Biochemist: The target is an IS5 family transposase from Corallococcus: MLEPPSVHPGTSGRLGCKRGGRCNALGHSRGGFSSKVHALCTTQGQPLEVTLTPGQRGDVTEAEHLIQYAHGRALIADAGYDADHLVQAGRERGMRPVIAMNPTRKHHRRRNSRALYRLRIQVECMFHRLKRFRAVATRYEKTAINYLAVLHLACMMLWLD

Our starting design is an 88-residue minibinder: QETIELQSRFEGDYVLTEFSRKISARQRRRIEENPDVVRRLLDKMRRSFGGDVTMEFRPDPDRPGGSILVVHMRRPMTPSDRRENRRQ

The two are predicted to dock like this:
Amino acid sequence: MLEPPSVHPGTSGRLGCKRGGRCNALGHSRGGFSSKVHALCTTQGQPLEVTLTPGQRGDVTEAEHLIQYAHGRALIADAGYDADHLVQAGRERGMRPVIAMNPTRKHHRRRNSRALYRLRIQVECMFHRLKRFRAVATRYEKTAINYLAVLHLACMMLWLD
Amino acid sequence: QETIELQSRFEGDYVLTEFSRKISARQRRRIEENPDVVRRLLDKMRRSFGGDVTMEFRPDPDRPGGSILVVHMRRPMTPSDRRENRRQ
């Protein structure tokens, strides 16, 4: 049985993310030589969706695509995802934004929950687990199509563990 | 390090790609008990790969009662694929 996240509204009722509650962490990592892997995961580090882009292009644009697969009570991300339209898109899906604010912003949102923001580490842990697969860490596939297939297969393996 | 080995070949106008991995009985049960998650992952592969993706289990010849997870992927050849095929 794959163990998807669940919403837990009880005493953790602030966001229902405690102990396998459904919260979502968003991040990216280098994918091979010239590619960037963007990912959405649960707060247990289980991949929900991954995409591949060249270089640094479109981090926030890819995030808007990825949050369509998010469900639960929070969207957690670092300051690289600090964009008003992404915050709004998350709210429209019923998620509290727990997104670090770029220190150069003129107008800051309310301060993020420290406890929820610490769960962002789970996307970093997920990328470390994915990179245990040699074909993920070192892109052997010549085409983005084949590399993305390797990524999806690695994501499936993480769900099985 | 764990491995993911894709084995690809050209056949007619298609690229056929196969992934296989030995899995435990526990892992097989997780796949069988979560058909919605598996379907979602396979659908993502279909969209990104641009072709058909199917999954099956085969008996593990090295381990009685064990399983091998096999994922089959099939997509149309691109011009780049046709150039590579001609080199072979």

How does it sit?

Structural biologist: Mostly against the target's helical stretch from Ile145 to Leu160. The binder's second helix and strands supply hydrophobic contacts, its Glu2 pairs with the target's backbone, and its Lys44 forms a salt bridge with target Glu49. All structures and binding effects here are computed, not measured. Each round compares one substitution with the best design so far, the reference.

Biochemist: Does I31W favour or disfavour binding?

Structural biologist: Neither, by prediction. In the binder's first helix, Ile31 rests on target Leu160. Tryptophan also reaches Met156 and Met157, but the pose shifts and the binder's N-terminal loop loses contacts, perhaps cancelling the gain.

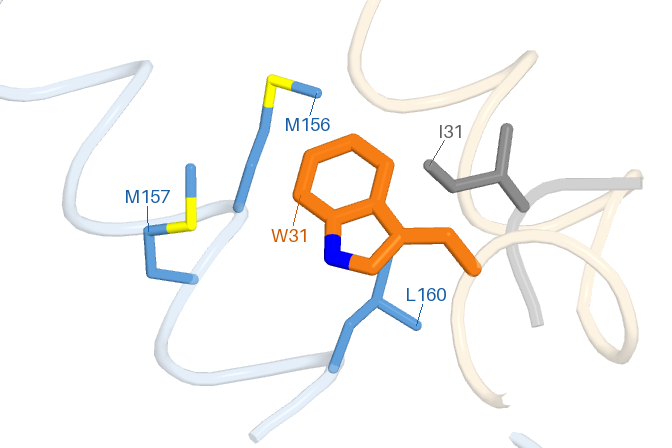
I31W with target Met156, Met157 and Leu160, showing the old side chain in gray, the new in orange and target residues in blue. Throughout, dashed lines are the polar contacts of just the one model drawn; the text counts only contacts that most of the models share.

Biochemist: Which binds more strongly, E2W or the reference?

Structural biologist: They look equivalent in the models. Either residue in this binder loop hydrogen-bonds to target Arg132 and Arg134, backbone to backbone, which probably explains the tolerance. Tryptophan's extra packing against Arg132 brings no evident benefit.

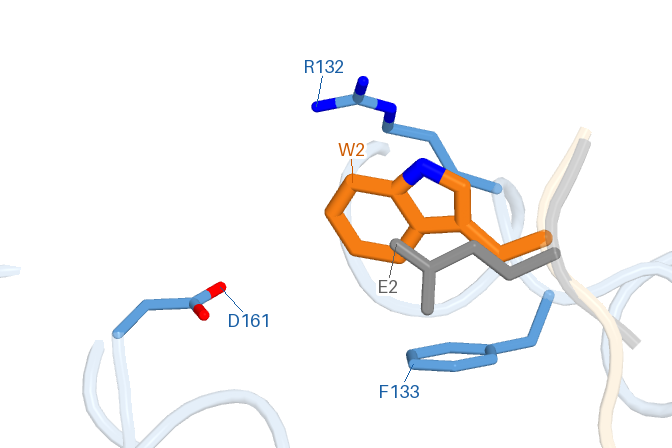
E2W with target Arg132, Phe133 and Asp161.

Biochemist: Is S48D deleterious to binding?

Structural biologist: No, it is predicted to be advantageous, and becomes the reference. On the binder's second helix, aspartate keeps serine's contact with target Leu148 and adds a hydrogen bond to target His152. Binder Arg47 also gains a salt bridge to target Glu49. Together these seem to outweigh placing a negative charge near that glutamate.

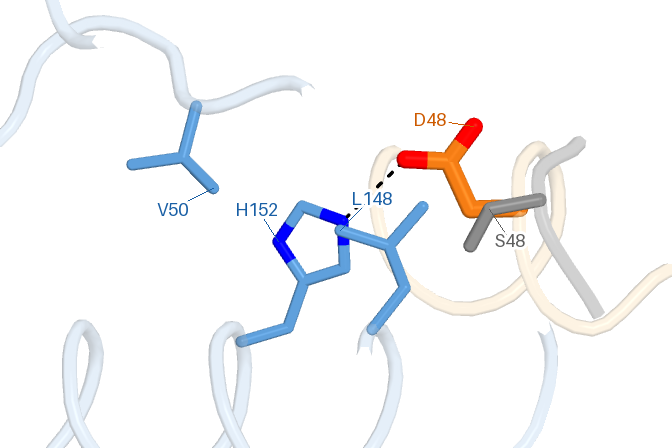
S48D with target Val50, Leu148 and His152.

Biochemist: Does I23E outperform this reference?

Structural biologist: No, it is predicted to underperform. Ile23, on the binder's second strand, has no stable target contact, and glutamate only grazes target Met157. A charge may be unwelcome beside that nonpolar residue, or may unsettle the binder's fold, but the direct contacts don't settle it.

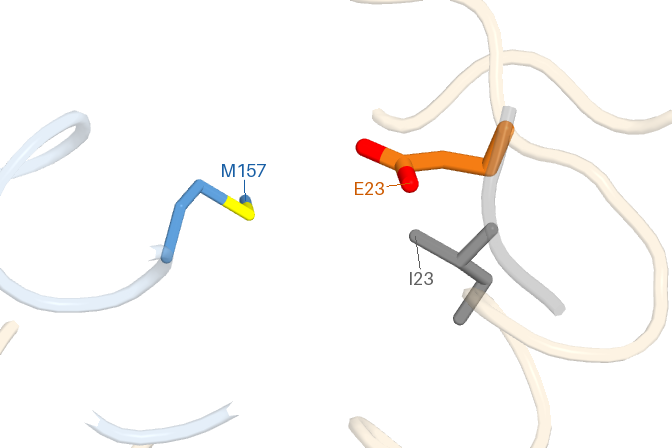
I23E with target Met157.

Biochemist: Is L42F enhancing, neutral or detrimental for affinity?

Structural biologist: Neutral, as modelled. Leucine on the binder's second helix just brushes target Met156, while the larger phenylalanine lies against it. The fuller contact earns no advantage, so leucine stays.

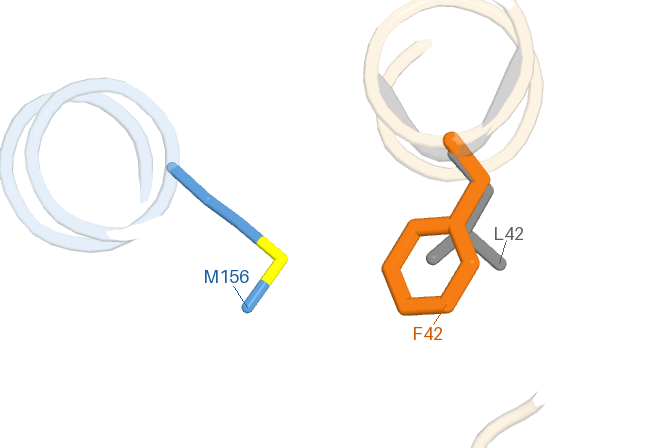
L42F with target Met156.

Biochemist: Is binding enhanced by D48Q?

Structural biologist: No, predicted binding is essentially unaltered. Glutamine gives up the packing against target Leu148, but removes the charge near Glu49 and keeps the hydrogen bond to His152. That suggests the bond matters more than the negative charge. The binder retains Asp48.

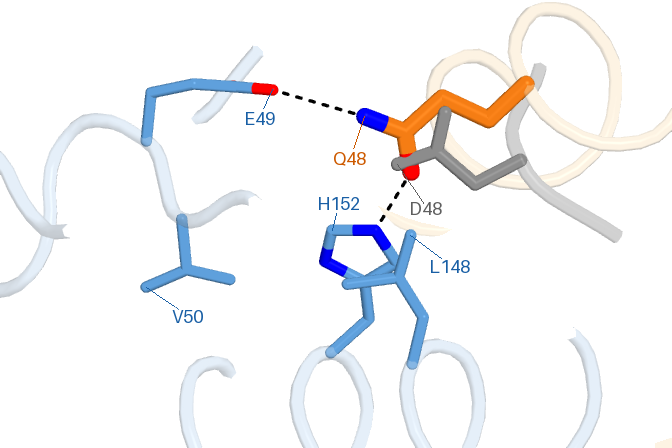
D48Q with target Glu49, Leu148 and His152.

Biochemist: And does D48E favour or disfavour binding?

Structural biologist: It disfavours binding in the predictions. Glutamate still touches target Leu148 and carries its charge near Glu49, but the His152 hydrogen bond disappears, as does binder Arg47's salt bridge. Since the similarly long glutamine is tolerated, I infer that the trouble is repulsion without compensating polar bonds.

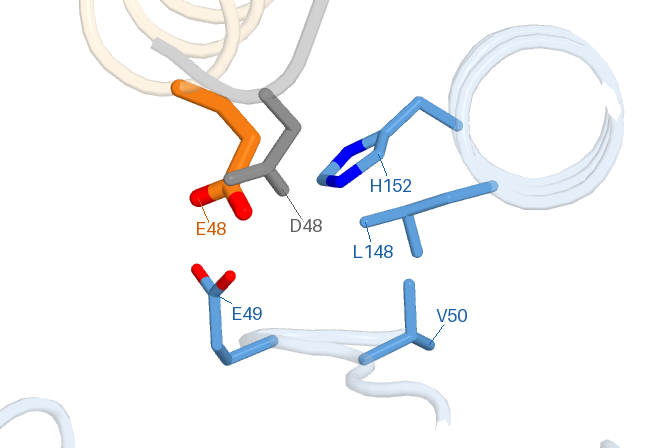
D48E with target Glu49, Leu148 and His152.

Biochemist: How does R47L rank against the reference?

Structural biologist: The reference is expected to bind more strongly. Arg47 reaches from the binder's second helix to pair with target Glu49. Leucine cannot form that salt bridge and finds no lasting contact instead. Binder Lys44 also loses its hydrogen bond to the target's backbone.

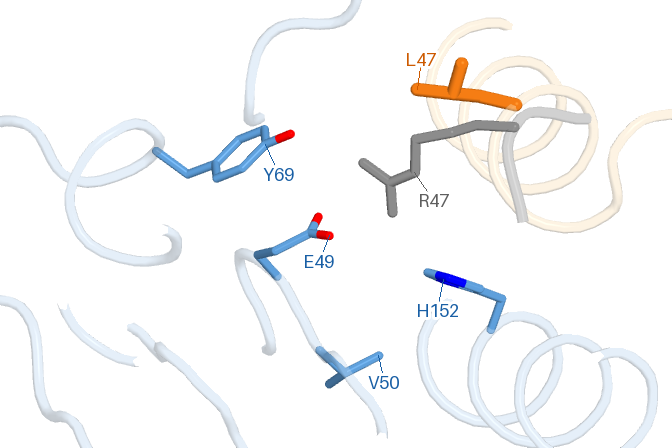
R47L with target Glu49, Tyr69 and His152.

Biochemist: Is L69V deleterious?

Structural biologist: Yes, according to the models. Leu69, on the binder's fourth strand, lightly touches target Met156 and Met157, and the shorter valine falls out of reach. Binder Phe19 and Met45 both lose target Leu153, so leucine may help position the surrounding hydrophobic side chains.

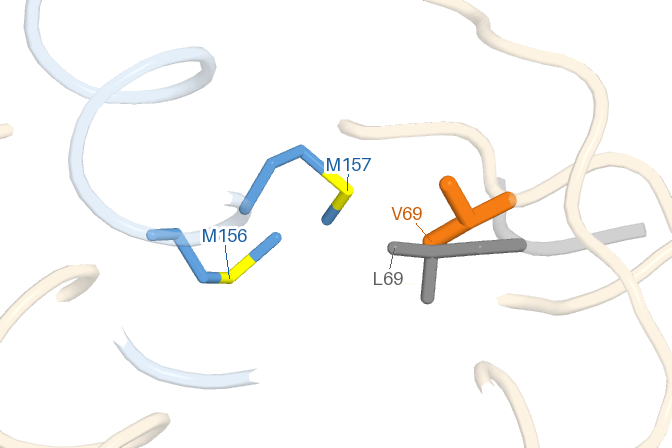
L69V with target Met156 and Met157.

Biochemist: Does K44E outperform the reference?

Structural biologist: No, its predicted binding is far worse. Lys44, on the binder's second helix, lies against target Glu49 and hydrogen-bonds to the backbone of target Leu48. Glutamate loses both interactions and sets one negative charge beside another, a likely reason for so large a penalty.

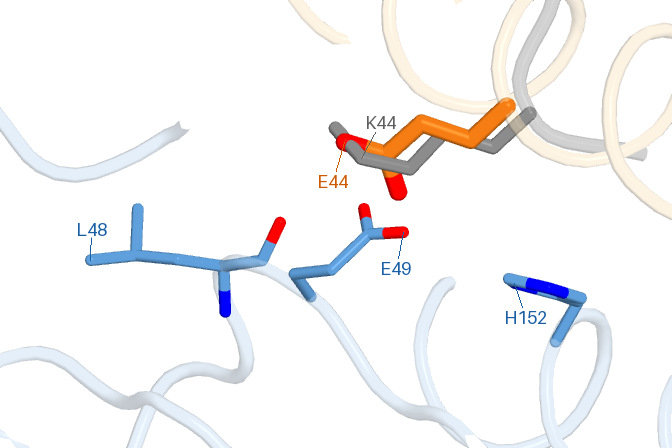
K44E with target Leu48, Glu49 and His152.

Biochemist: How would you classify R75Q?

Structural biologist: Detrimental to computed affinity. Both side chains on the binder's fourth strand merely skim target Ile145, so the local contacts don't explain it. Elsewhere, binder Lys44 loses its hydrogen bond and binder Met45 leaves target Leu153, though other contacts form. The effect may be indirect.

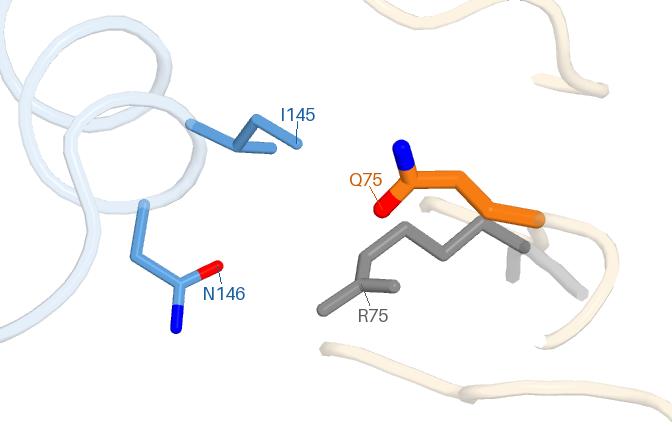
R75Q with target Ile145 and Asn146.

Biochemist: Does L6V enhance binding?

Structural biologist: Yes, predicted binding is enhanced, and this becomes the reference, with Asp48 retained. On the binder's first strand, leucine touches target Val150, whereas valine meets target Glu141. Binder Phe19 now lies against target Asn146, Ala149 and Val150, giving up Leu153. A smaller side chain well suited to strands may let the sheet settle better, although similar Phe19 contacts also appear in variants that fare worse.

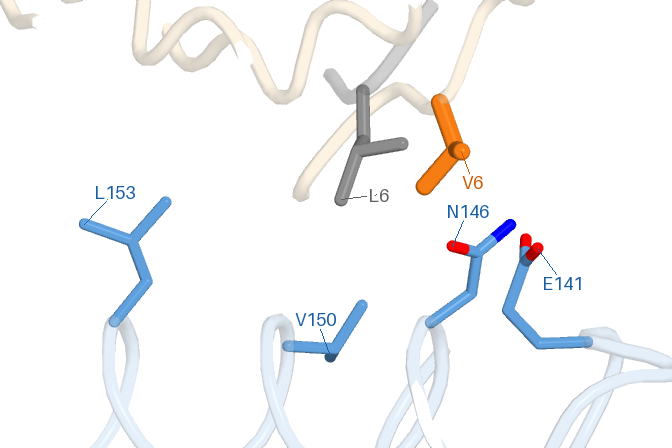
L6V with target Glu141, Asn146, Val150 and Leu153.

Biochemist: Does D36S favour or disfavour binding?

Structural biologist: It is predicted to do neither. Both aspartate and serine at this point on the binder's second helix lack a persistent target contact, and the rest of the interface is unchanged. Asp36 stays.

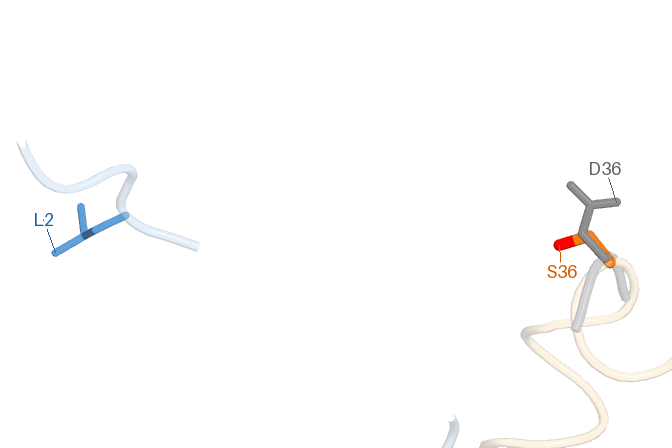
D36S with target Leu2.

Biochemist: Which is stronger, F49A or the reference?

Structural biologist: Neither; their modelled binding is about equal. Phe49, on the binder's second helix, covers target Ile145 and Ala149, while alanine scarcely reaches Ile145. The ring stays in the reference, but its packing apparently contributes little.

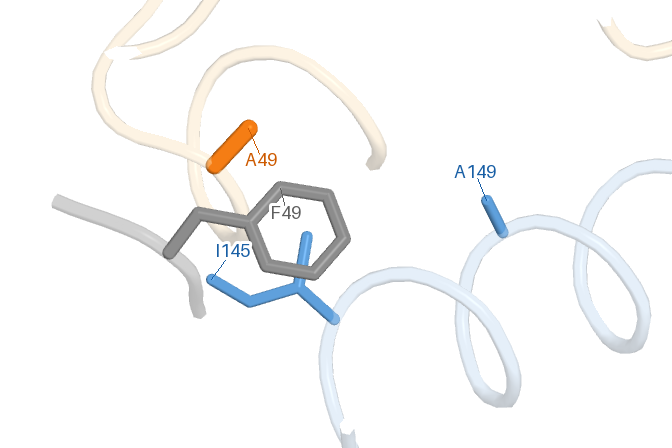
F49A with target Ile145 and Ala149.

Biochemist: Is L41T deleterious?

Structural biologist: No, the prediction is advantageous, and it joins the reference. Leu41, on the binder's second helix, touches target His152, Leu153 and Met156. Threonine keeps His152 and Met156 but releases Leu153, which binder Phe19, Met45 and Val71 now contact. The smaller residue plausibly lets them close around that leucine, even though binder Arg21 and Ile31 lose contacts with the target's methionines.

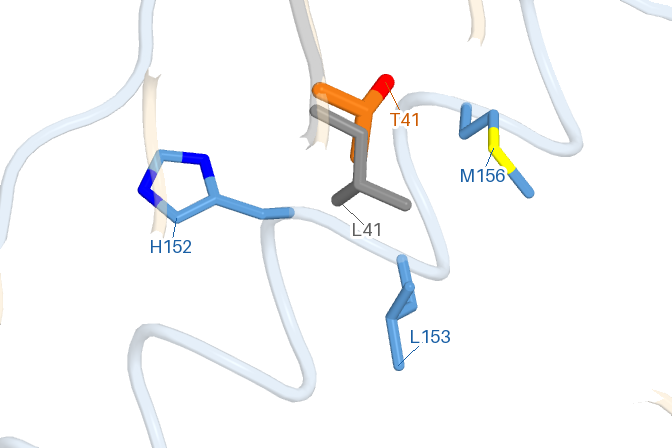
L41T with target His152, Leu153 and Met156.

Biochemist: Does F49S outperform that reference?

Structural biologist: No, they are expected to perform alike, so Phe49 remains. Its ring here meets target Ile145, Leu148 and Ala149, whereas serine makes only glancing contact with Ile145. New packing by binder Ile31 and Thr41 may compensate, but the alanine result also suggests the ring is dispensable.

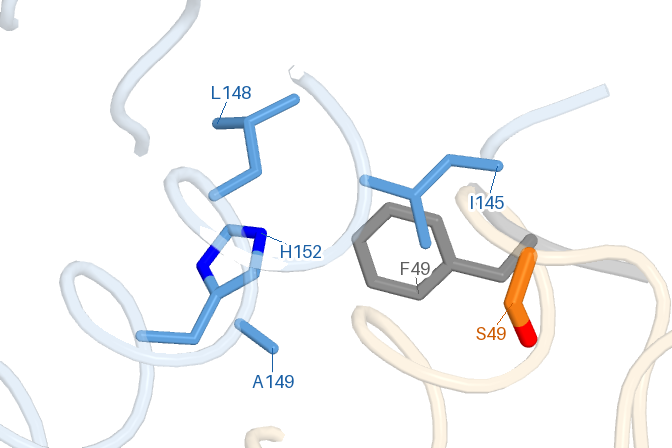
F49S with target Ile145, Leu148, Ala149 and His152.

Biochemist: Which design ranks highest overall?

Structural biologist: The one combining L6V, L41T and S48D. Its predicted binding is far better than the starting design's, and its interface is modelled with confidence. The sequence is: QETIEVQSRFEGDYVLTEFSRKISARQRRRIEENPDVVRRTLDKMRRDFGGDVTMEFRPDPDRPGGSILVVHMRRPMTPSDRRENRRQ

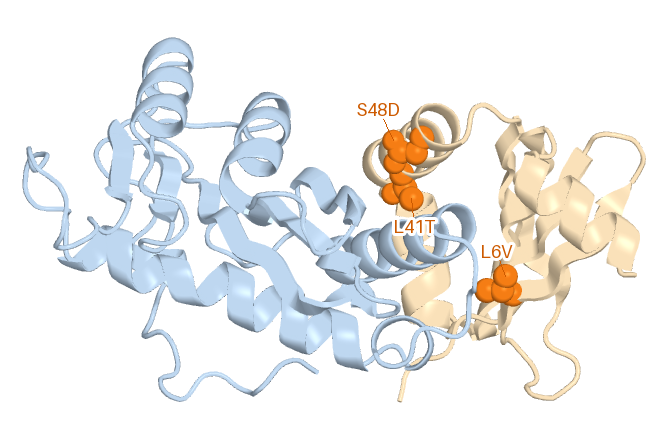
The whole final complex, with the target in pale blue, the binder in pale orange and the side chains changed by L6V, L41T and S48D as orange spheres.

Biochemist: So what does this target want from a binder?

Structural biologist: The predictions favour positive charge facing target Glu49, supplied by binder Lys44 and Arg47. Beside them, position 48 does best with a side chain that hydrogen-bonds to target His152, either aspartate or glutamine. They also favour compact residues at binder positions 6 and 41, valine and threonine, in a design where hydrophobic Phe19, Met45 and Val71 gather around target Leu153. Those three binder residues are never varied, so their role is inferred from contacts.

Binder position 2 appears to work through its backbone, positions 36 and 49 tolerate small side chains, and extra aromatic bulk at 31 or 42 brings no predicted gain. The models favour keeping binder Ile23, Leu69 and Arg75 despite their sparse target contacts. They argue against glutamate at 48, against losing the salt bridge at 47, and above all against reversing the charge at 44.